# Mutations in a helical minibinder against ribonuclease VapC

The starting design was a 76-residue minibinder with two helices joined by a loop, both lying against ribonuclease VapC from an unclassified Euryarchaeota organism. All structures and effects described here were computed, and none was confirmed by experiment.

Target sequence: MRLLDTTVLVDFLRRKENARRFVQGLEEQGARGATTEVNAFELLAGAYSRGRPVAARLAAVEKLLGRVDVLPLNRPGAARAAETFSRLRGEGKDIGILDALIAGIALASGYDTIVTRDESFRGVAGLRTQSY

Starting binder sequence: DSEEERRERRRVLRMALRQLRENFRKFQADIYERAAAGRRGDADGLSPEDAEFILSRAQRQFDRMESRLLELLREQ

Predicted structure:
Amino acid sequence: MRLLDTTVLVDFLRRKENARRFVQGLEEQGARGATTEVNAFELLAGAYSRGRPVAARLAAVEKLLGRVDVLPLNRPGAARAAETFSRLRGEGKDIGILDALIAGIALASGYDTIVTRDESFRGVAGLRTQSY
Amino acid sequence: DSEEERRERRRVLRMALRQLRENFRKFQADIYERAAAGRRGDADGLSPEDAEFILSRAQRQFDRMESRLLELLREQ
């Protein structure tokens, strides 16, 4: 099962061809995409960037979030995030604390793959990083 | 789970909370600066109405995530 990180969701909203083909490909396979509450927060916070009217960008984000499963930040996810963050830091590798939450939620929910362009996830044990 | 595991989870959750708060403060500062630019007539500026709308909506989103993290901290 594959989890959609913020990068692919942003690229989808920006109508990037590669991101749109990837999401469409999942839906054609009968798969519903998934993301996390942390990703949803990042996506909504990003809607205030410059360009199109804010209301239109917020509406597009809400529509996209209605097409995917949004996994909650819960106790099992937080536990896996703490393990992930501490292990990587002990190895001298940096992962942003919010990215550690995303990875922890994915792992606790049984996802083995994160779809992203962010290289920081490549060090996370049990989680394969897939570009698009 | 062990006391050590619970302590580490609390530490990570507090770090996440600090990062969230810092990110939000930086976001607010950016919106205030864009509003100031709008008052100067700069092309990249925000009107007072847009700035207020953005800050109000962003505050609600921040409050929801902050509350989620605080709830998890209480559960540890």

On binder helix 1, Val12 and Met15 rested against the target's Phe85 and Ile97, while Phe27 and Arg34 reached its loop around Tyr48. Helix 2 ran back from that loop, placing Gln61 and Met65 against the target's Phe41, and Leu69 and Leu72 against its Leu73. Each design was compared with the baseline, the best design up to that point.

## M15F and R34Y

Together, M15F and R34Y were predicted to be very harmful. On helix 1, Phe15 kept methionine's contacts with the target's Phe85 and Ile97. Tyr34 lay against target Tyr48 but lacked arginine's hydrogen bond to that residue's backbone, and binder Gln61 also lost its hydrogen bond to Tyr48. These polar losses may have mattered, although neither mutation was isolated.

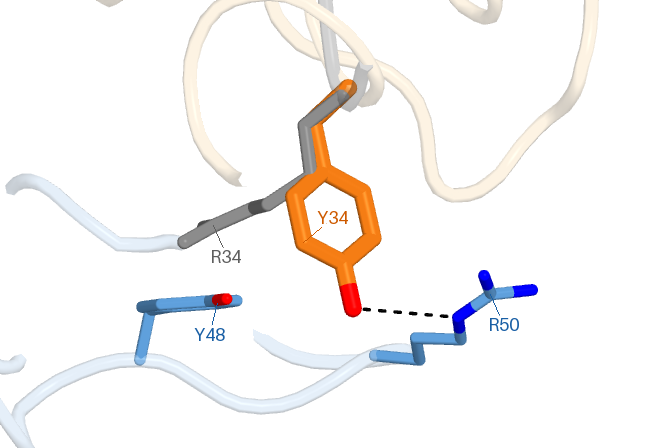
R34Y near target Tyr48 and Arg50, with the old binder overlaid on the new pose, the old side chain gray, the new one orange and target residues blue. Throughout, dashed lines are the polar contacts of just the one model drawn; the text goes by what most predictions agree on, which may be fewer bonds.

## A16K

The A16K design was predicted to bind far more weakly. Ala16, on helix 1, had only grazed the target's Ile97, Leu98 and Leu101, and with lysine the binder could not be placed reliably. A long, charged side chain probably could not be accommodated against this hydrophobic surface.

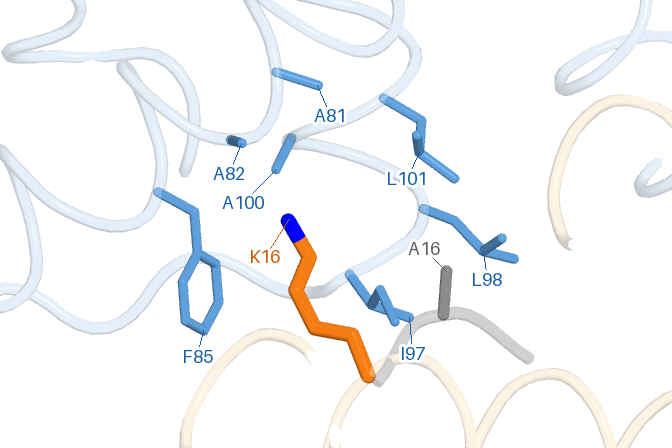
A16K with target Ala81, Ala82, Phe85, Ile97, Leu98, Ala100 and Leu101.

## V12F and M65L

Combining V12F with M65L was predicted to be helpful. Phe12 retained valine's contacts with the target's Ala82, Phe85 and Ile97 and extended to Ala81, Ala100 and Leu101. On helix 2, Leu65 added target Val38 to methionine's partners, Glu37 and Phe41. Fuller hydrophobic packing plausibly explained the gain, though its division between the mutations was unknown. Both entered the baseline.

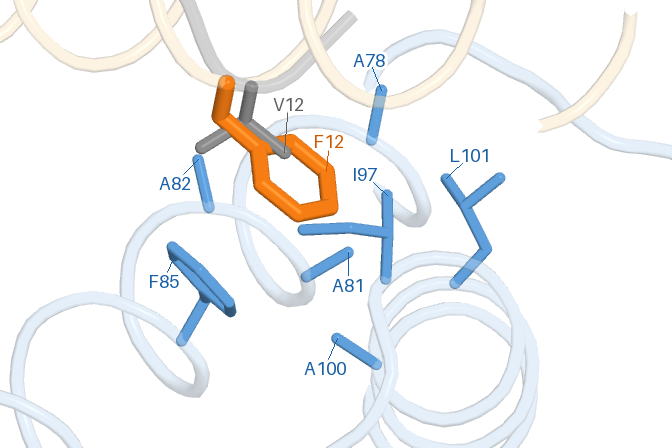
V12F with target Ala78, Ala81, Ala82, Phe85, Ile97, Ala100 and Leu101.

## Q76Y

Q76Y was predicted to be harmless, with no clear benefit. At the binder's C-terminus, tyrosine leaned against the target's Arg75, which glutamine had only brushed. Aromatic rings often pair well with arginine, but a contact at a mobile chain end may contribute little. The mutation was not retained.

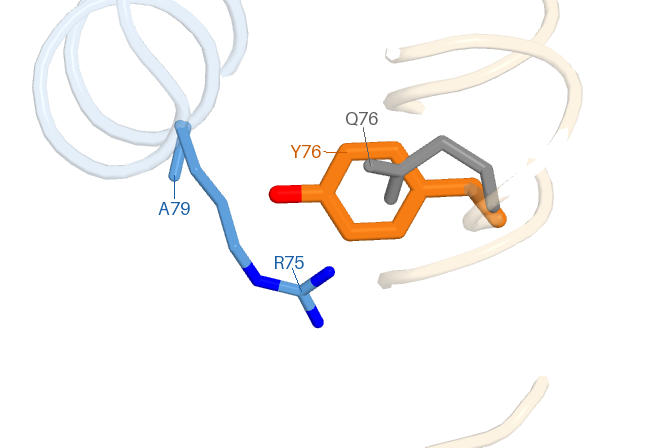
Q76Y with target Arg75 and Ala79.

## I54V and R57Q

Predicted binding stayed about the same with I54V and R57Q, both on helix 2. The shorter Val54 kept contact with the target's Tyr48 but lost the target's own Val54, and Gln57 drew back from target Leu58. New contacts from binder Asp30 and Arg34 to Tyr48 may have compensated. The baseline was unchanged.

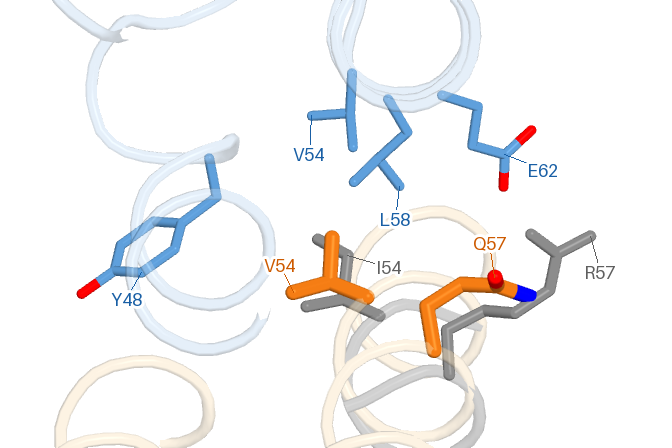
I54V and R57Q with target Tyr48, Val54, Leu58 and Glu62.

## D44S and L65I

The pair D44S and L65I was predicted to be harmless and was not carried forward. Neither aspartate nor serine at binder loop position 44 touched the target consistently. Ile65 stayed against the target's Glu37 and Phe41 while losing Val38, suggesting some freedom in the shape of this hydrophobic side chain.

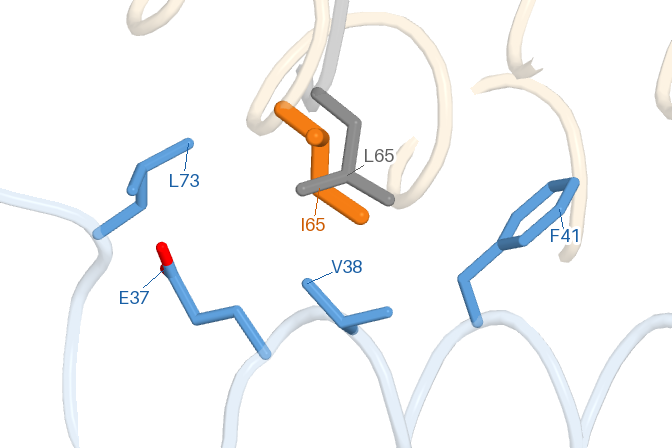
L65I with target Glu37, Val38, Phe41 and Leu73.

## R64E

R64E left predicted binding essentially unchanged. Arg64, on helix 2, had made only marginal contact with the target's Glu37, and glutamate made no lasting contact. The charge reversal was probably tolerated because the side chain could stay clear of that acidic residue. The baseline kept arginine.

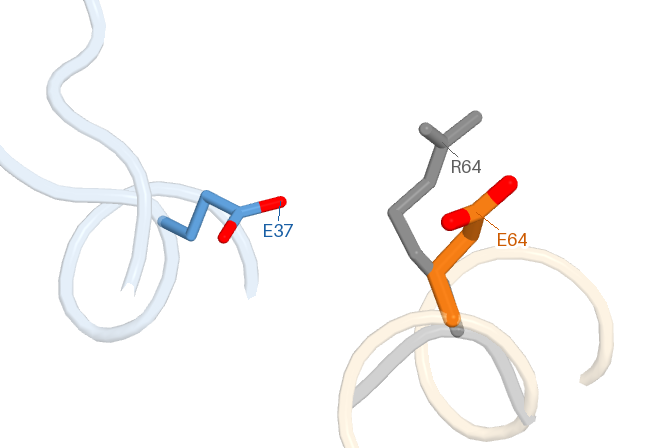
R64E with target Glu37.

## F27P

F27P was predicted to be harmless. Like phenylalanine, Pro27 touched the target's Ala45 and Tyr48, and nearby binder Asp30 gained a hydrogen bond to Tyr48. Proline usually disrupts a helix, so this tolerance said little about how well helix 1 would fold. It was not adopted.

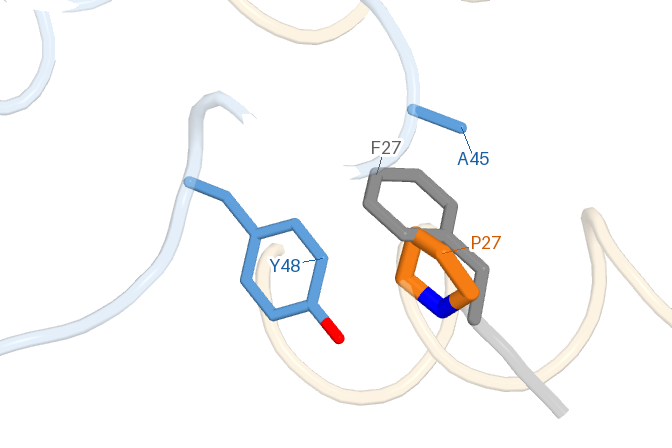
F27P with target Ala45 and Tyr48.

## R9Y

With R9Y, the design was predicted to bind more tightly. Arg9, early in helix 1, had lain against the target's Ala79 and Ala82, whereas tyrosine covered Ala78 and Ala79. A neutral ring probably suited this flat, nonpolar patch better than a charged group. Binder Ala58 and Gln61 also gained contacts with target Ala45 and Ala40, respectively. Tyr9 joined Phe12 and Leu65 in the baseline.

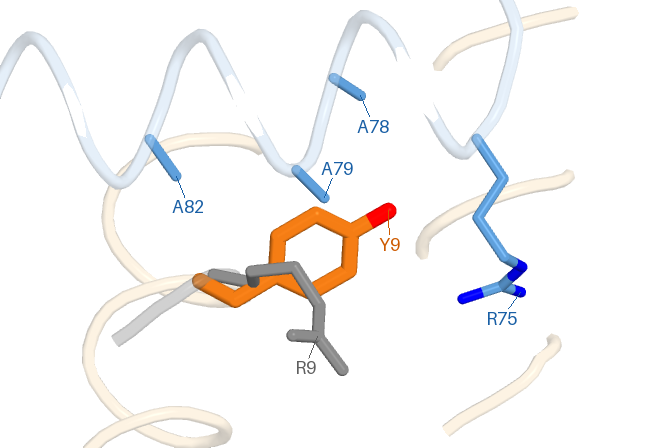
R9Y with target Arg75, Ala78, Ala79 and Ala82.

## R57H

R57H was predicted to be harmful. In this baseline, Arg57 formed a salt bridge with the target's Glu62. Histidine instead touched target Leu58 and hydrogen-bonded to Tyr48, while helix 1 lost contacts with target Phe41 and Ala45. Glutamine had been tolerated here alongside I54V, before the bridge appeared, so the shifted packing may have mattered as much as the lost charge.

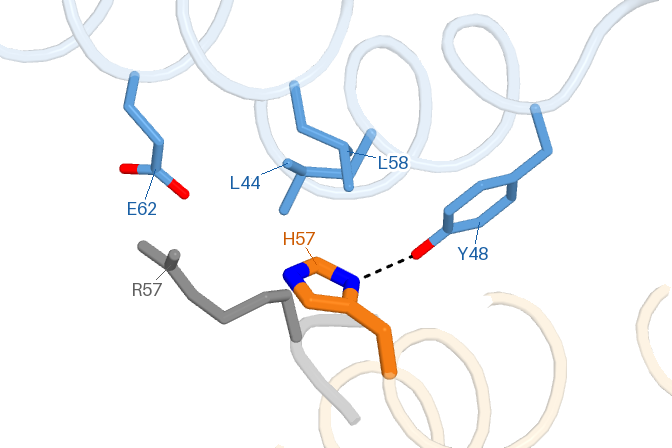
R57H with target Leu44, Tyr48, Leu58 and Glu62.

## F27L and I54R

The design carrying F27L and I54R was predicted to bind more weakly. Leu27 still touched the target's Ala45, but Arg54 left isoleucine's place against target Tyr48 and Val54 for Leu58. Both binder positions thus lost Tyr48. Uncovering this ring was a plausible cause, although it could not be assigned to either mutation alone.

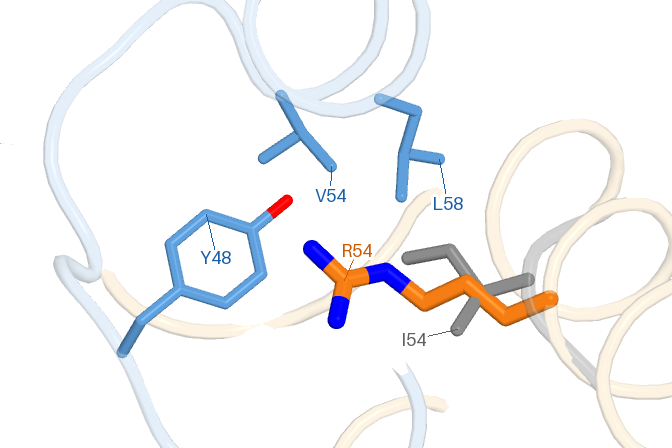
I54R with target Tyr48, Val54 and Leu58.

## I54A and L69V

Shortening two helix 2 side chains, through I54A and L69V, was predicted to be harmless. Ala54 still met the target's Tyr48 but lost its Val54, and Val69 scarcely reached target Leu73. As with I54V, a smaller nonpolar residue that preserved the Tyr48 contact appeared sufficient. Neither mutation was kept.

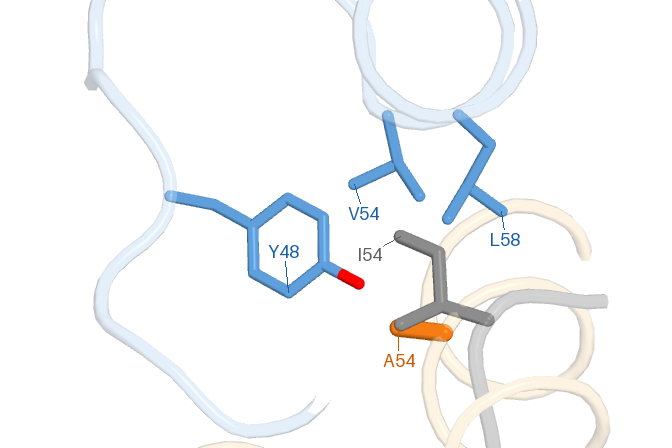
I54A with target Tyr48, Val54 and Leu58.

## Y9A and A16G

Y9A with A16G was predicted to be strongly harmful. Ala9 gave up tyrosine's contacts with the target's Ala78 and Ala79 and only skimmed Ala82. Gly16 lost alanine's faint contact with target Leu101. Removing the ring probably cost useful packing, consistent with R9Y, but glycine may also have destabilized helix 1.

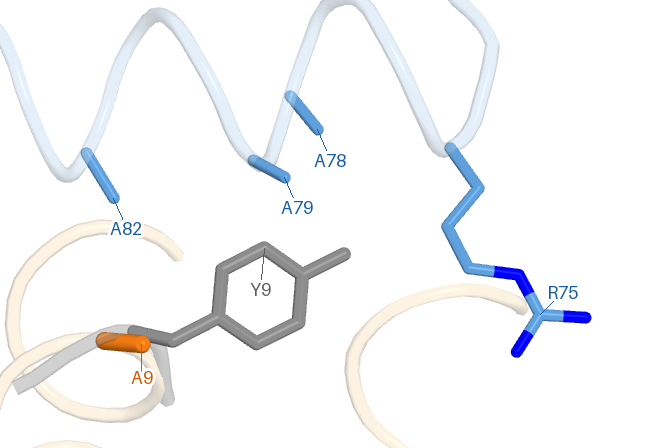
Y9A with target Arg75, Ala78, Ala79 and Ala82.

## F12L and F53G

Little change in binding was predicted for F12L with F53G. Leu12 held the target's Ala81, Ala82, Phe85 and Ile97 but lost Ala100 and Leu101, the latter now contacted by binder Ala16. On helix 2, Gly53 largely relinquished target Leu58. Position 12 therefore seemed to need hydrophobic bulk more than an aromatic ring. The baseline kept both phenylalanines.

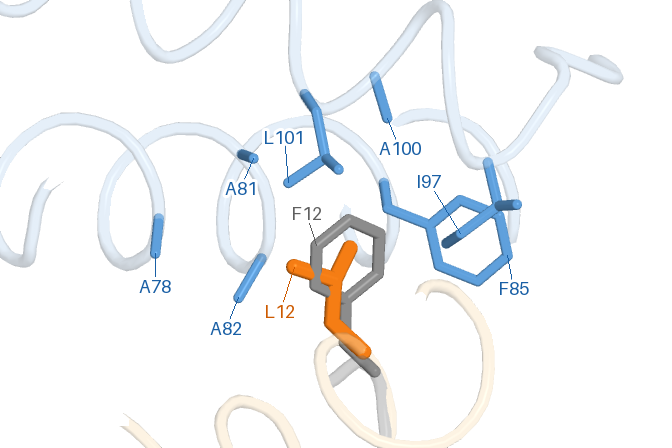
F12L with target Ala78, Ala81, Ala82, Phe85, Ile97, Ala100 and Leu101.

## E75Q

E75Q was predicted to be harmless and was not retained. At the end of helix 2, glutamine replaced the salt bridge to the target's Arg75 with a hydrogen bond. A neutral polar partner apparently served about as well at the edge of the interface.

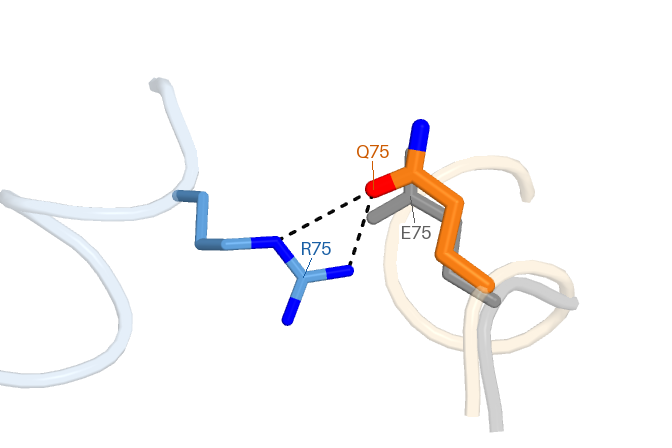
E75Q with target Arg75.

## M15R and L72W

M15R combined with L72W was predicted to bind about as tightly as the baseline. Arg15 preserved contact with the target's Phe85 and Ile97 but brought a positive charge near its Arg89. Late in helix 2, Trp72 added target Leu73 and Ala78 to leucine's partners, Asn74 and Arg75. Repulsion and added packing may have cancelled, or both may have been minor. Neither mutation was adopted.

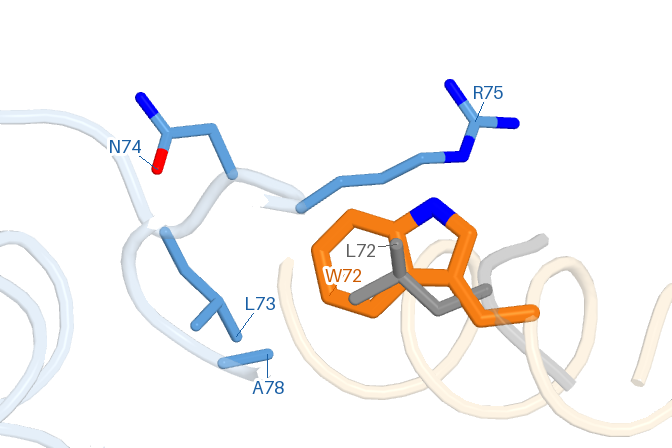
L72W with target Leu73, Asn74, Arg75 and Ala78.

## F12R and R64A

Much weaker binding was predicted for F12R with R64A. Arg12 kept only Phe85 from the target's hydrophobic pocket and sat near the like-charged Arg89. Ala64 lost the salt bridge that Arg64 formed with target Glu37 in this baseline. Because R64E had been tolerated earlier, vacating the pocket was the likelier cause, though it was not tested separately.

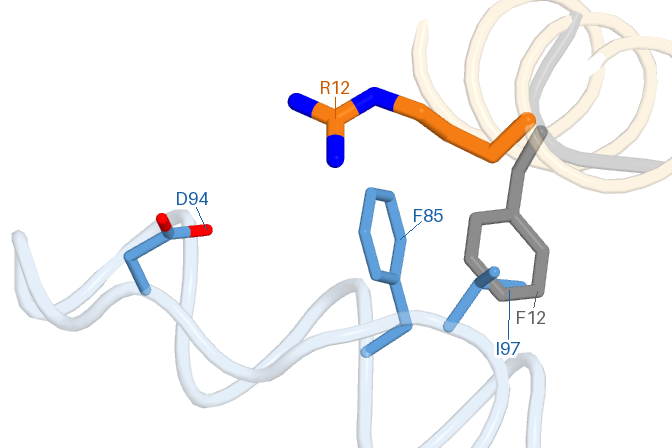
F12R with target Phe85, Asp94 and Ile97, with the old binder overlaid on the new pose.

## The final design

The best design carried R9Y, V12F and M65L. It was predicted to bind far more tightly than the starting design, and its interface was modelled with confidence.

Final binder sequence: DSEEERREYRRFLRMALRQLRENFRKFQADIYERAAAGRRGDADGLSPEDAEFILSRAQRQFDRLESRLLELLREQ

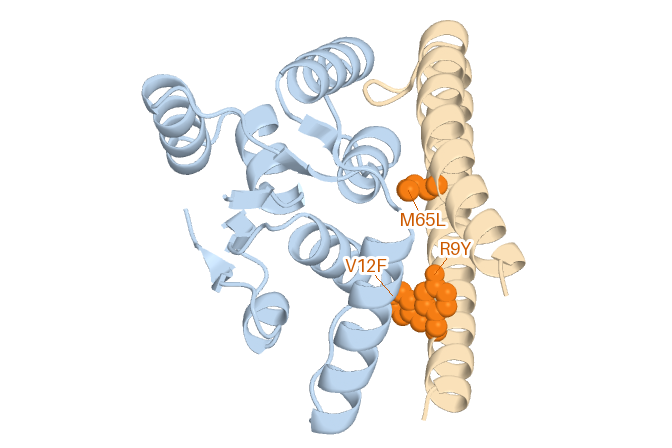
The final complex, with the target pale blue, the binder pale orange and side chains differing from the start shown as orange spheres.

## What the predictions favored

The predictions favored nonpolar coverage of the target surface from Ala78 to Leu101. On binder helix 1, this meant tyrosine at position 9 over target Ala78 and Ala79, phenylalanine or leucine at 12 in the pocket by Phe85 and Ile97, and a small alanine at 16.

The target's Phe41 formed a second center, surrounded by binder Leu20, Asn23, Phe24, Gln61, Phe62 and Leu65, with leucine or isoleucine suitable at 65. Near target Tyr48, the favored arrangement kept nonpolar contact from binder positions 27 and 54, neither of which needed to be large, and a hydrogen bond from Arg34 to the target backbone. Arginine was preferred over histidine at 57, opposite target Glu62, while changes at binder positions 64, 75 and 76 made little difference when tested singly.

The clearest mutations to avoid were A16K and, less severely, R57H. Paired mutations also argued against arginine at 12 or 54, trimming positions 9 and 16 together, and combining M15F with R34Y.